The target is the ribonuclease VapC from the Bacteroidota/Chlorobiota group.

Target sequence: MSVRNVVLDSSAWIEYILDGPNAGEYAKALQAPAERIIVPTVCIFEVYRSIERIVSVKEALAVTMSMQTFTVDILSEGRAREAAMISRTHALSTADAVIYATALAHNADLLTQDADFMKLPSVRYFKRSR

Starting antibody Fv, with heavy and light chains each numbered sequentially: VH: QVQLVESGGGLVKPGGSLRLSCAASGFPLIFESMSWVRQAPGKGLEWVGRIKSLVYGSTTDYAAPVKGRFTFSRDDSKNTLYLQMSSLKTEDTALYYCTTKARGLGRSSIAFLYWGQGTLVTVSS VL: DIQMTQSPSSLSASVGDRVTITCRASQSISNALNWYQQKPGKAPKFLIYAASNLAGGVPSRFRGSGSGTDFTLTISSLQPEDFATYYCQQGYSLPVTFGQGTKVEIK

The predicted pose of the binder on its target:
């Protein structure tokens, strides 16, 4: 089997960082080589905003700088157009469409606990615990 | 691949000081709650203390026998955990392991997933 | 502090035997009981968490049970690689404490 790249959506990153119920699954995925872990810049935005609100600016900076040690994917013009088409086709929000477009562009599995992705190809879905 | 490598152990006289290192690879250390666990030769396991992840303030907790004598710290740029030991006693003689907290077990459930191979500290006259 | 007491301190068994190790907490720890396997010269290996859940890669012949104060580790059919010392550990409150260990030896 070929080794695929990995993308975590923003909720998966936050779950991992805060050690939520699914954190163990995401921790396993993050043991892959750093070049195979793709971080969309929209995930950096969403994680920064969340950690800043929960903890502080200092911790938000430190957390997102550690995310940058993996492979960062910027939102290019081409990616933006791909995400727009994906948003329409799969009824995804703007951020979700950018994240999924990034996973497709990098031949990656998207790891998520967001049910909006559950039926999509190349998605590894982890049910949220309530 | 996750790896934890302890170093800095050796022979020291009572009252002396020593700094242990735990170099982590395969994961960013700042996201982890880490513990030190020690094992005296031929004896069982004893928890020494922990340092919480960055988002939980990197706060520390120490077992009573070492409180005030041992200090944990973390250098995130080197992905390395440190244990500074001072006022060492013969009863501190042990193999010292660093270990990670297992993820996803809830707030009040501490388990140890990955372990290094340990570094030996001998406190003897 | 919560004291953890294991029984027996050691046992001798043959390959294929059923082995039972018990662990008692000095106060209730709900299901916050973990088990570790340690072979001579090696670090402990994470075996069971939350009383009854197998850690990744642990063979199904291992089984944990119990809650509250009384916990059991069972090996249904002992294999040559299972000769080791086993430790229970409570993760319920600080300080984290371990049982004194149970050595499983070849008969």
């Amino acid at each position: 089997m070929s080794v695929r790249n990995v993308v975590l959506d923003s909720s998966a990153w936050i779950e991992y960082i805060l050690d939520g119920p699914n954190a163990g699954e995401y921790a396993k995925a993050l043991q892959a080589p750093a070049e195979r872990i793709i971080v969309p810049t929209v995930c950096i935005f969403e994680v920064y905003r969340s950690i800043e609100r929960i903890v502080s600016v200092k911790e938000a900076l430190a957390v997102t700088m550690s995310m940058q040690t993996f492979t960062v994917d910027i939102l290019s013009e081409g990616r933006a157009r791909e995400a727009a088409m994906i948003s329409r086709t799969h009824a995804l929000s703007t951020a979700d469409a950018v994240i999924y477009a990034t996973a497709l562009a990098h031949n990656a599995d998207l790891l998520t606990q967001d049910a909006d992705f559950m039926k999509l190809p190349s998605v590894r879905y982890f049910k949220r615990s309530r | 691949q996750v790896q934890l490598v302890e170093s800095g152990g050796g022979l020291v006289k009572p009252g002396g000081s020593l700094r242990l290192s735990c170099a982590a690879s395969g994961f960013p250390l700042i996201f982890e709650s880490m513990s030190w666990v020690r094992q005296a030769p031929g004896k069982g396991l004893e928890w020494v203390g922990r340092i919480k992840s960055l988002v939980y303030g990197s706060t520390t907790d120490y077992a009573a026998p070492v409180k005030g004598r041992f200090t944990f710290s973390r250098d995130d740029s080197k992905n390395t955990l440190y244990l500074q030991m001072s006022s060492l006693k013969t009863e501190d003689t042990a193999l010292y392991y660093c270990t990670t907290k297992a993820r996803g077990l809830g707030r009040s459930s501490i388990a140890f997933l990955y372990w290094g191979q340990g570094t030996l500290v001998t406190v003897s006259s | 502090d919560i004291q953890m007491t294991q029984s027996p301190s050691s046992l001798s068994a043959s390959v294929g035997d059923r082995v039972t190790i018990t662990c008692r907490a000095s106060q209730s720890i709900s299901n916050a009981l973990n088990w570790y396997q340690q072979k001579p010269g090696k670090a402990p290996k994470f075996l069971i968490y939350a009383a009854s859940n197998l850690a990744g890669g642990v063979p199904s012949r291992f089984r944990g049970s119990g809650s509250g104060t009384d916990f059991t580790l069972t090996i249904s059919s002992l294999q040559p690689e299972d000769f080791a010392t086993y430790y229970c550990q409570q993760g319920y409150s600080l300080p984290v404490t371990f049982g004194q260990g149970t050595k499983v030896e070849i008969k």

All structures and binding effects described here are inferred by computation, not observed in experiments.

## Step 1: heavy A102D

Heavy A102, in CDR-H3, only grazes target D19. Replacing it with aspartate has a strongly negative predicted effect, and the starting design remains the baseline.

The variant cannot be placed reliably on the target. A plausible cause is repulsion between the new carboxylate and that of target D19.

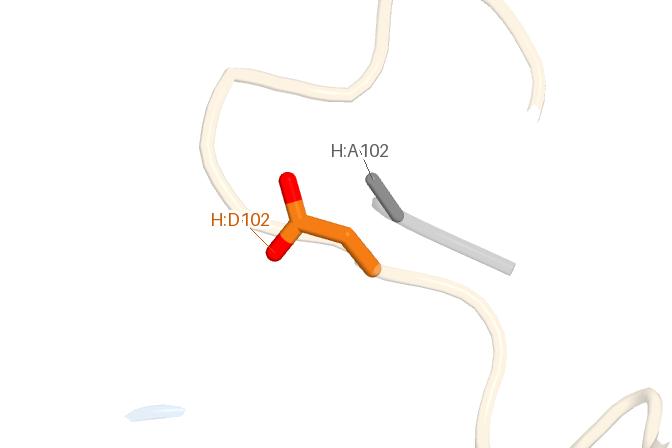
Heavy A102D, with no target residue near enough to draw; close-ups show the old side chain in gray, the new one in orange and target residues in blue. The close-ups each come from a single predicted structure, whose polar contacts are dashed; the discussion ignores those that don't recur across predictions.

## Step 2: heavy R103I

Heavy R103, also in CDR-H3, forms a salt bridge with target D19, hydrogen-bonds to the backbone of target Y16, and rests against target Y16, D19 and A23. With isoleucine here, predicted affinity falls sharply, so the substitution is dropped.

No dependable binding mode emerges. Isoleucine can supply neither the charge nor the side-chain hydrogen bond, which probably contributes to the loss in this design.

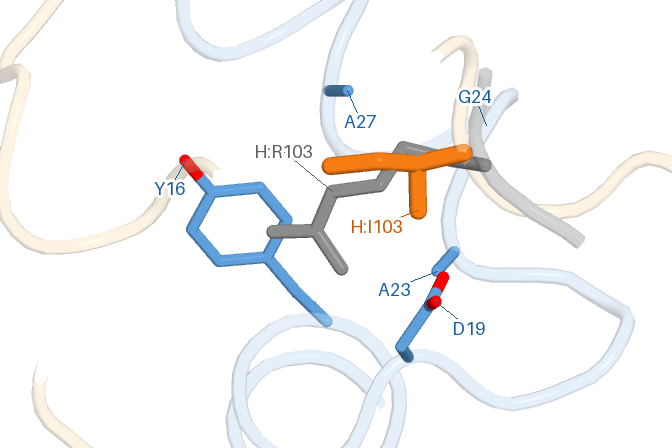
Heavy R103I beside target Y16, D19, A23, G24 and A27.

## Step 3: heavy F31V

Heavy F31, in CDR-H1, sets its ring against target Y16, I17, V63 and S66. Valine is predicted to weaken binding greatly, and the baseline stands.

The modelled complex is too uncertain to give new contacts. Valine is hydrophobic but likely too small to span the helical surface that the ring covers.

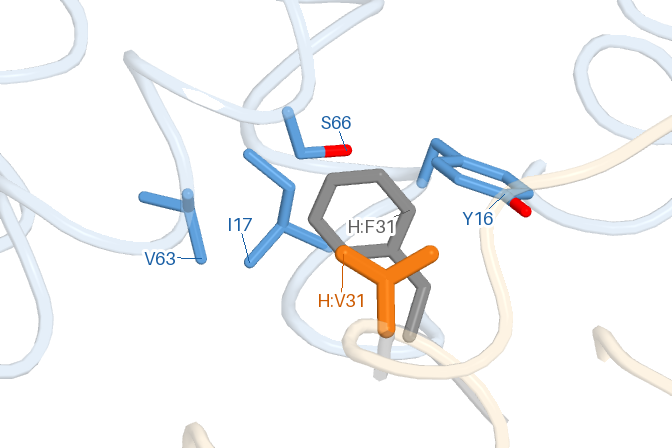
Heavy F31V with target Y16, I17, V63 and S66.

## Step 4: heavy R103F

This substitution puts an aromatic ring in place of the arginine that contacts target Y16, D19 and A23. It is expected to hurt badly and is not kept.

Again the antibody finds no convincing position. Bulk alone does not appear to replace arginine's flexible reach and polar tip beside an acidic residue.

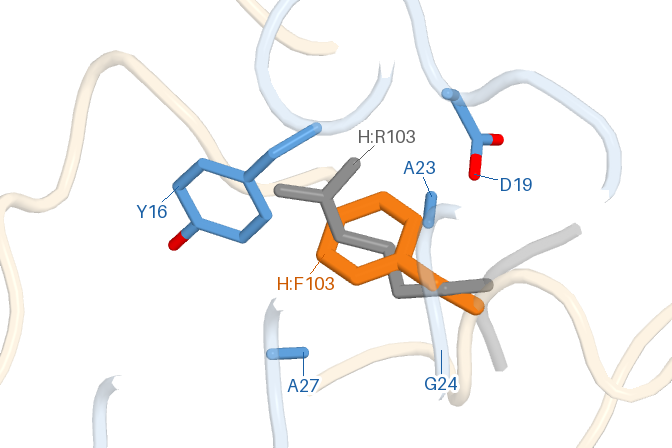
Heavy R103F near target Y16, D19, A23, G24 and A27.

## Step 5: heavy R103P

Proline now replaces the same arginine, with its links to target D19 and the Y16 backbone. The predicted effect is strongly negative, leaving the baseline unchanged.

The proline lies against target A23 and G24 and makes neither polar link. In the starting design, this packing seems insufficient to make up for them.

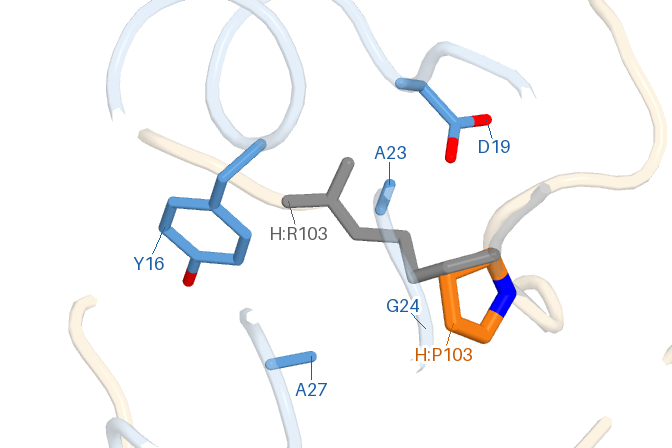
Heavy R103P with target Y16, D19, A23, G24 and A27.

## Step 6: heavy V55L

Heavy V55, in CDR-H2, sits on a hydrophobic patch formed by target I17, L18 and V55. When it is lengthened to leucine, predicted affinity falls steeply, so valine stays.

Leucine retains only the contact with target I17. Nearby, heavy L54 loses its packing against target E59, as does heavy Y56 against target L18. The longer side chain probably fits the patch poorly and displaces its neighbors in the loop.

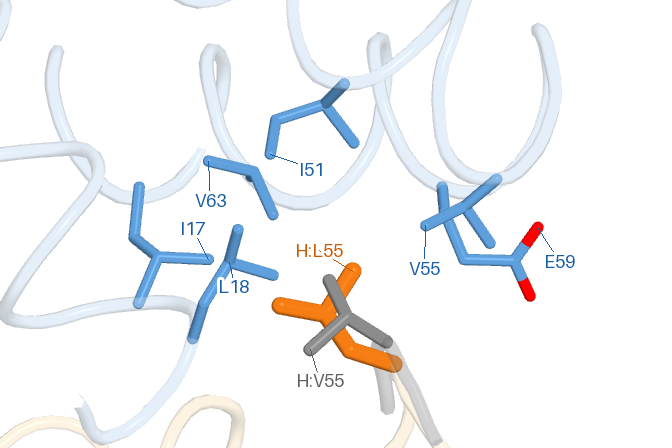
Heavy V55L among target I17, L18, I51, V55, E59 and V63.

## Step 7: heavy G57K

Heavy G57, in CDR-H2, has no consistent contact with the target. Lysine here is predicted to strengthen binding, and this variant becomes the baseline.

The new side chain lies along target E59 and forms a salt bridge with it. The gain likely comes from reaching an acidic residue from a previously unused position.

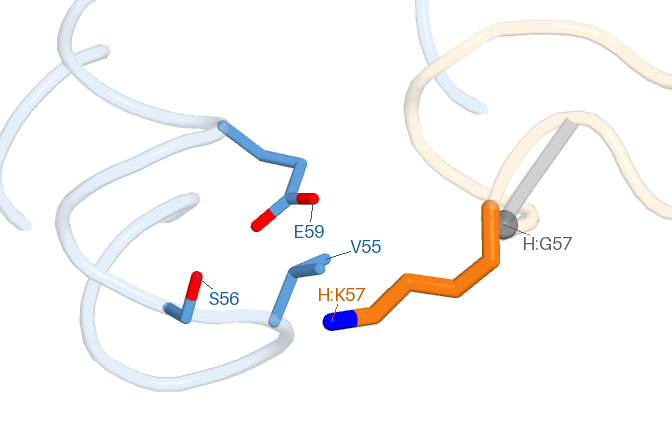
Heavy G57K near target V55, S56 and E59.

## Step 8: heavy L54V

Heavy L54, in the same loop, also leans on target E59. On shortening it to valine, predicted affinity rises, and the substitution joins heavy G57K in the baseline.

Valine only brushes target E59 and A62, so the contacts do not explain the gain. A smaller residue might ease crowding where heavy K57 meets the glutamate, but that is conjecture.

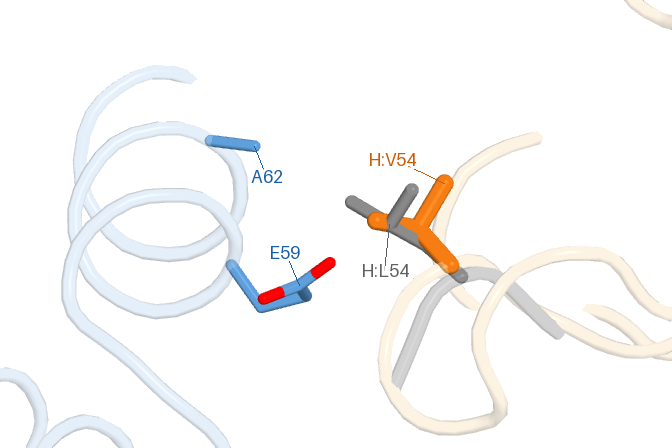
Heavy L54V beside target E59 and A62.

## Step 9: heavy G104N

Heavy G104, in CDR-H3, hydrogen-bonds to target D19 through its backbone. Asparagine leaves predicted affinity about the same and is not carried forward.

It preserves that bond, packs against target D19, and adds hydrogen bonds with the backbones of target D19 and G24. Heavy R103 gains a hydrogen bond to target Y16, and heavy L105 meets target G24 and E25. However, heavy R103 loses its salt bridge, while heavy V2 and K57 lose their packing against target Q31 and E59, respectively. The gains and losses appear to cancel.

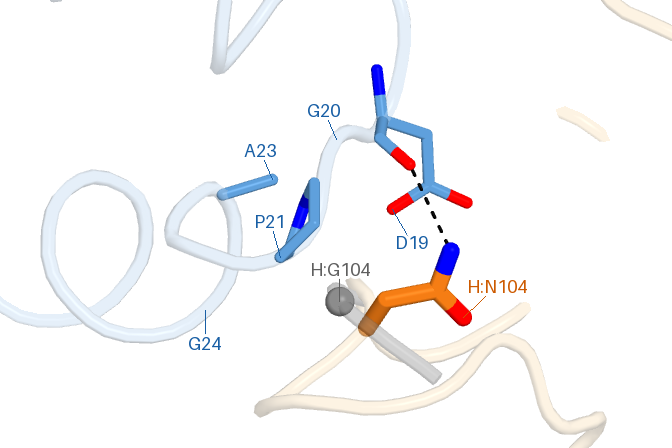
Heavy G104N with target D19, G20, P21, A23 and G24.

## Step 10: heavy R103T

In the current baseline, heavy R103 touches target Y16, D19, A23 and A27, with its salt bridge and backbone-directed hydrogen bond in place. Threonine is expected to hurt severely, so arginine is retained.

Threonine sits against target D19 and A23 and hydrogen-bonds to the backbone of target G24. In this setting, those contacts apparently do not compensate for losing the charge pair and the reach to target Y16.

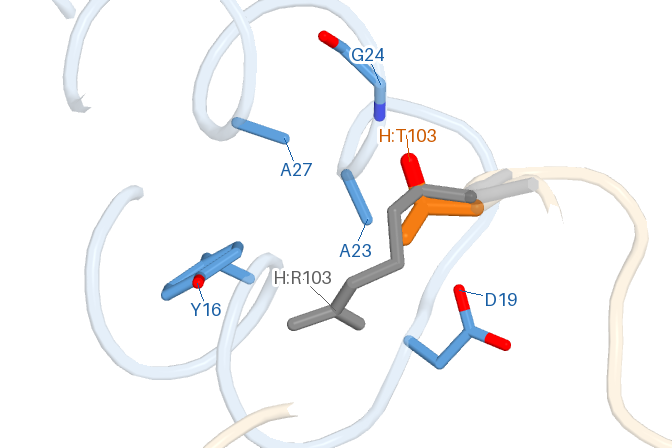
Heavy R103T beside target Y16, D19, A23, G24 and A27.

## Step 11: heavy P28L

Heavy P28, in CDR-H1, rests on target F70. The predicted effect of leucine is positive, and the baseline now includes it.

Leucine contacts both target S66 and F70. Elsewhere, heavy V55 picks up target I51, while heavy Y56 and R103 stop packing against target L18 and D19, respectively. Broader coverage of the surface beside target F70 is a likely reason for the gain, though freeing the backbone from proline may also matter.

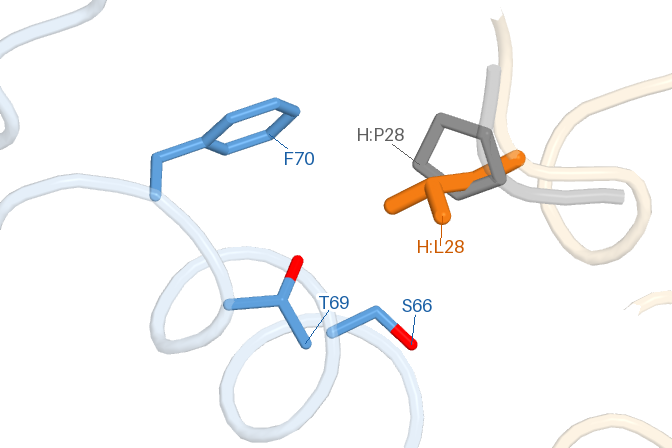
Heavy P28L with target S66, T69 and F70.

## Step 12: heavy F31D

Heavy F31 still covers target Y16, I17, V63 and S66. Aspartate is predicted to weaken binding by a wide margin and is discarded.

No trustworthy complex results. Burying a charge on this largely nonpolar surface should be costly, and aspartate, like valine, lacks the ring's breadth.

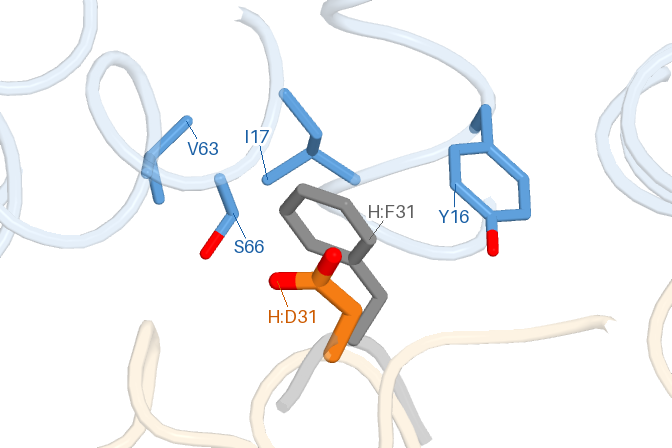
Heavy F31D, laid onto the earlier design's pose, with target Y16, I17, V63 and S66.

## Step 13: heavy R103P

Heavy R103 now packs against target Y16 and A23 and keeps its polar links to target D19 and the Y16 backbone. With proline in this baseline, predicted affinity is essentially unchanged, and the substitution is not adopted.

Proline touches target A23 and G24, just as in step 5, so its contacts do not explain the different outcome. The three substitutions adopted since then may make the interface less dependent on arginine, although none can be singled out. A result obtained in one background need not hold in another.

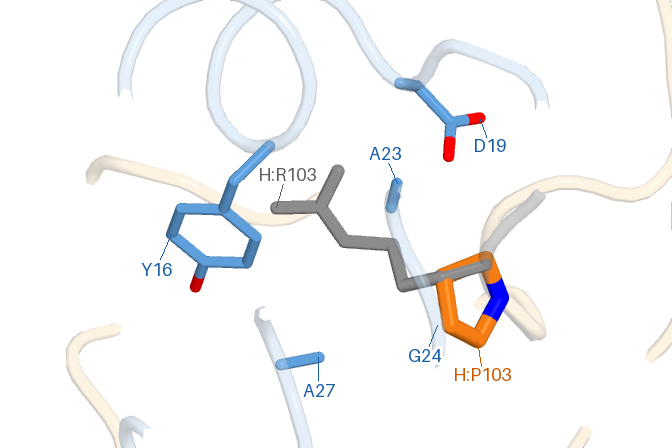
Heavy R103P near target Y16, D19, A23, G24 and A27.

## Step 14: heavy S53T

Heavy S53, in CDR-H2, makes only glancing contact with target I17. With threonine, predicted affinity falls, and serine stays.

Threonine has no lasting target contact, and heavy Y56 loses its hydrogen bond to the backbone of target L18. The added methyl group may shift the loop enough to break that bond.

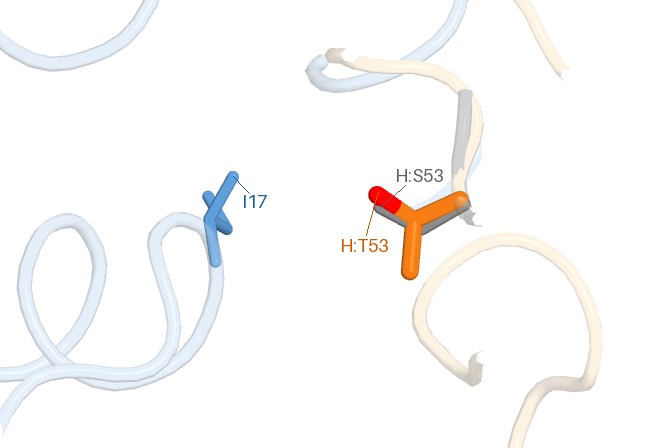
Heavy S53T beside target I17.

## The resulting design

The best design carries heavy P28L, L54V and G57K. It is predicted to bind far more strongly than the starting antibody, and its interface is modelled with confidence.

Final sequence: VH: QVQLVESGGGLVKPGGSLRLSCAASGFLLIFESMSWVRQAPGKGLEWVGRIKSVVYKSTTDYAAPVKGRFTFSRDDSKNTLYLQMSSLKTEDTALYYCTTKARGLGRSSIAFLYWGQGTLVTVSS VL: DIQMTQSPSSLSASVGDRVTITCRASQSISNALNWYQQKPGKAPKFLIYAASNLAGGVPSRFRGSGSGTDFTLTISSLQPEDFATYYCQQGYSLPVTFGQGTKVEIK

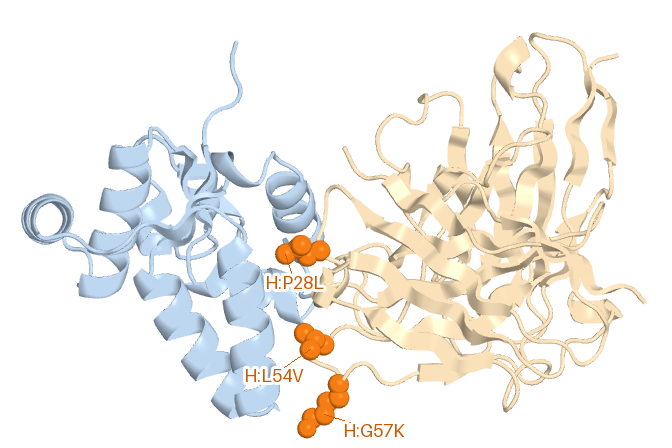
The whole final complex, with the target in pale blue, the binder in pale orange and the side chains that differ from the start as orange spheres.

## What this target wants

The predictions favor a heavy-chain interface that combines fitted hydrophobic packing with positive charge near acidic residues. In CDR-H1, they prefer phenylalanine to valine or aspartate at heavy 31, over target Y16, I17, V63 and S66, and leucine to proline at heavy 28, beside target F70. In CDR-H2, compact valine is preferred to leucine at both heavy 54 and 55, the latter meeting target I17, L18 and I51.

Lysine is favored at heavy 57, next to target E59, while heavy K101 and R103 pair with target D19. Arginine is the safest choice at heavy 103: isoleucine, phenylalanine and threonine are each expected to hurt in the designs where they are tried, and proline matches it only in the final background. Hydrogen bonds from heavy E32, Y56, G104 and Y114 to target Y16, L18, D19 and Q31, respectively, round out the modelled interface, though their separate contributions are untested.

The predictions argue against aspartate at heavy 102 near target D19, against giving up the ring at heavy 31, and against even one extra carbon at heavy 53 or 55, where small additions appear to disturb neighboring contacts.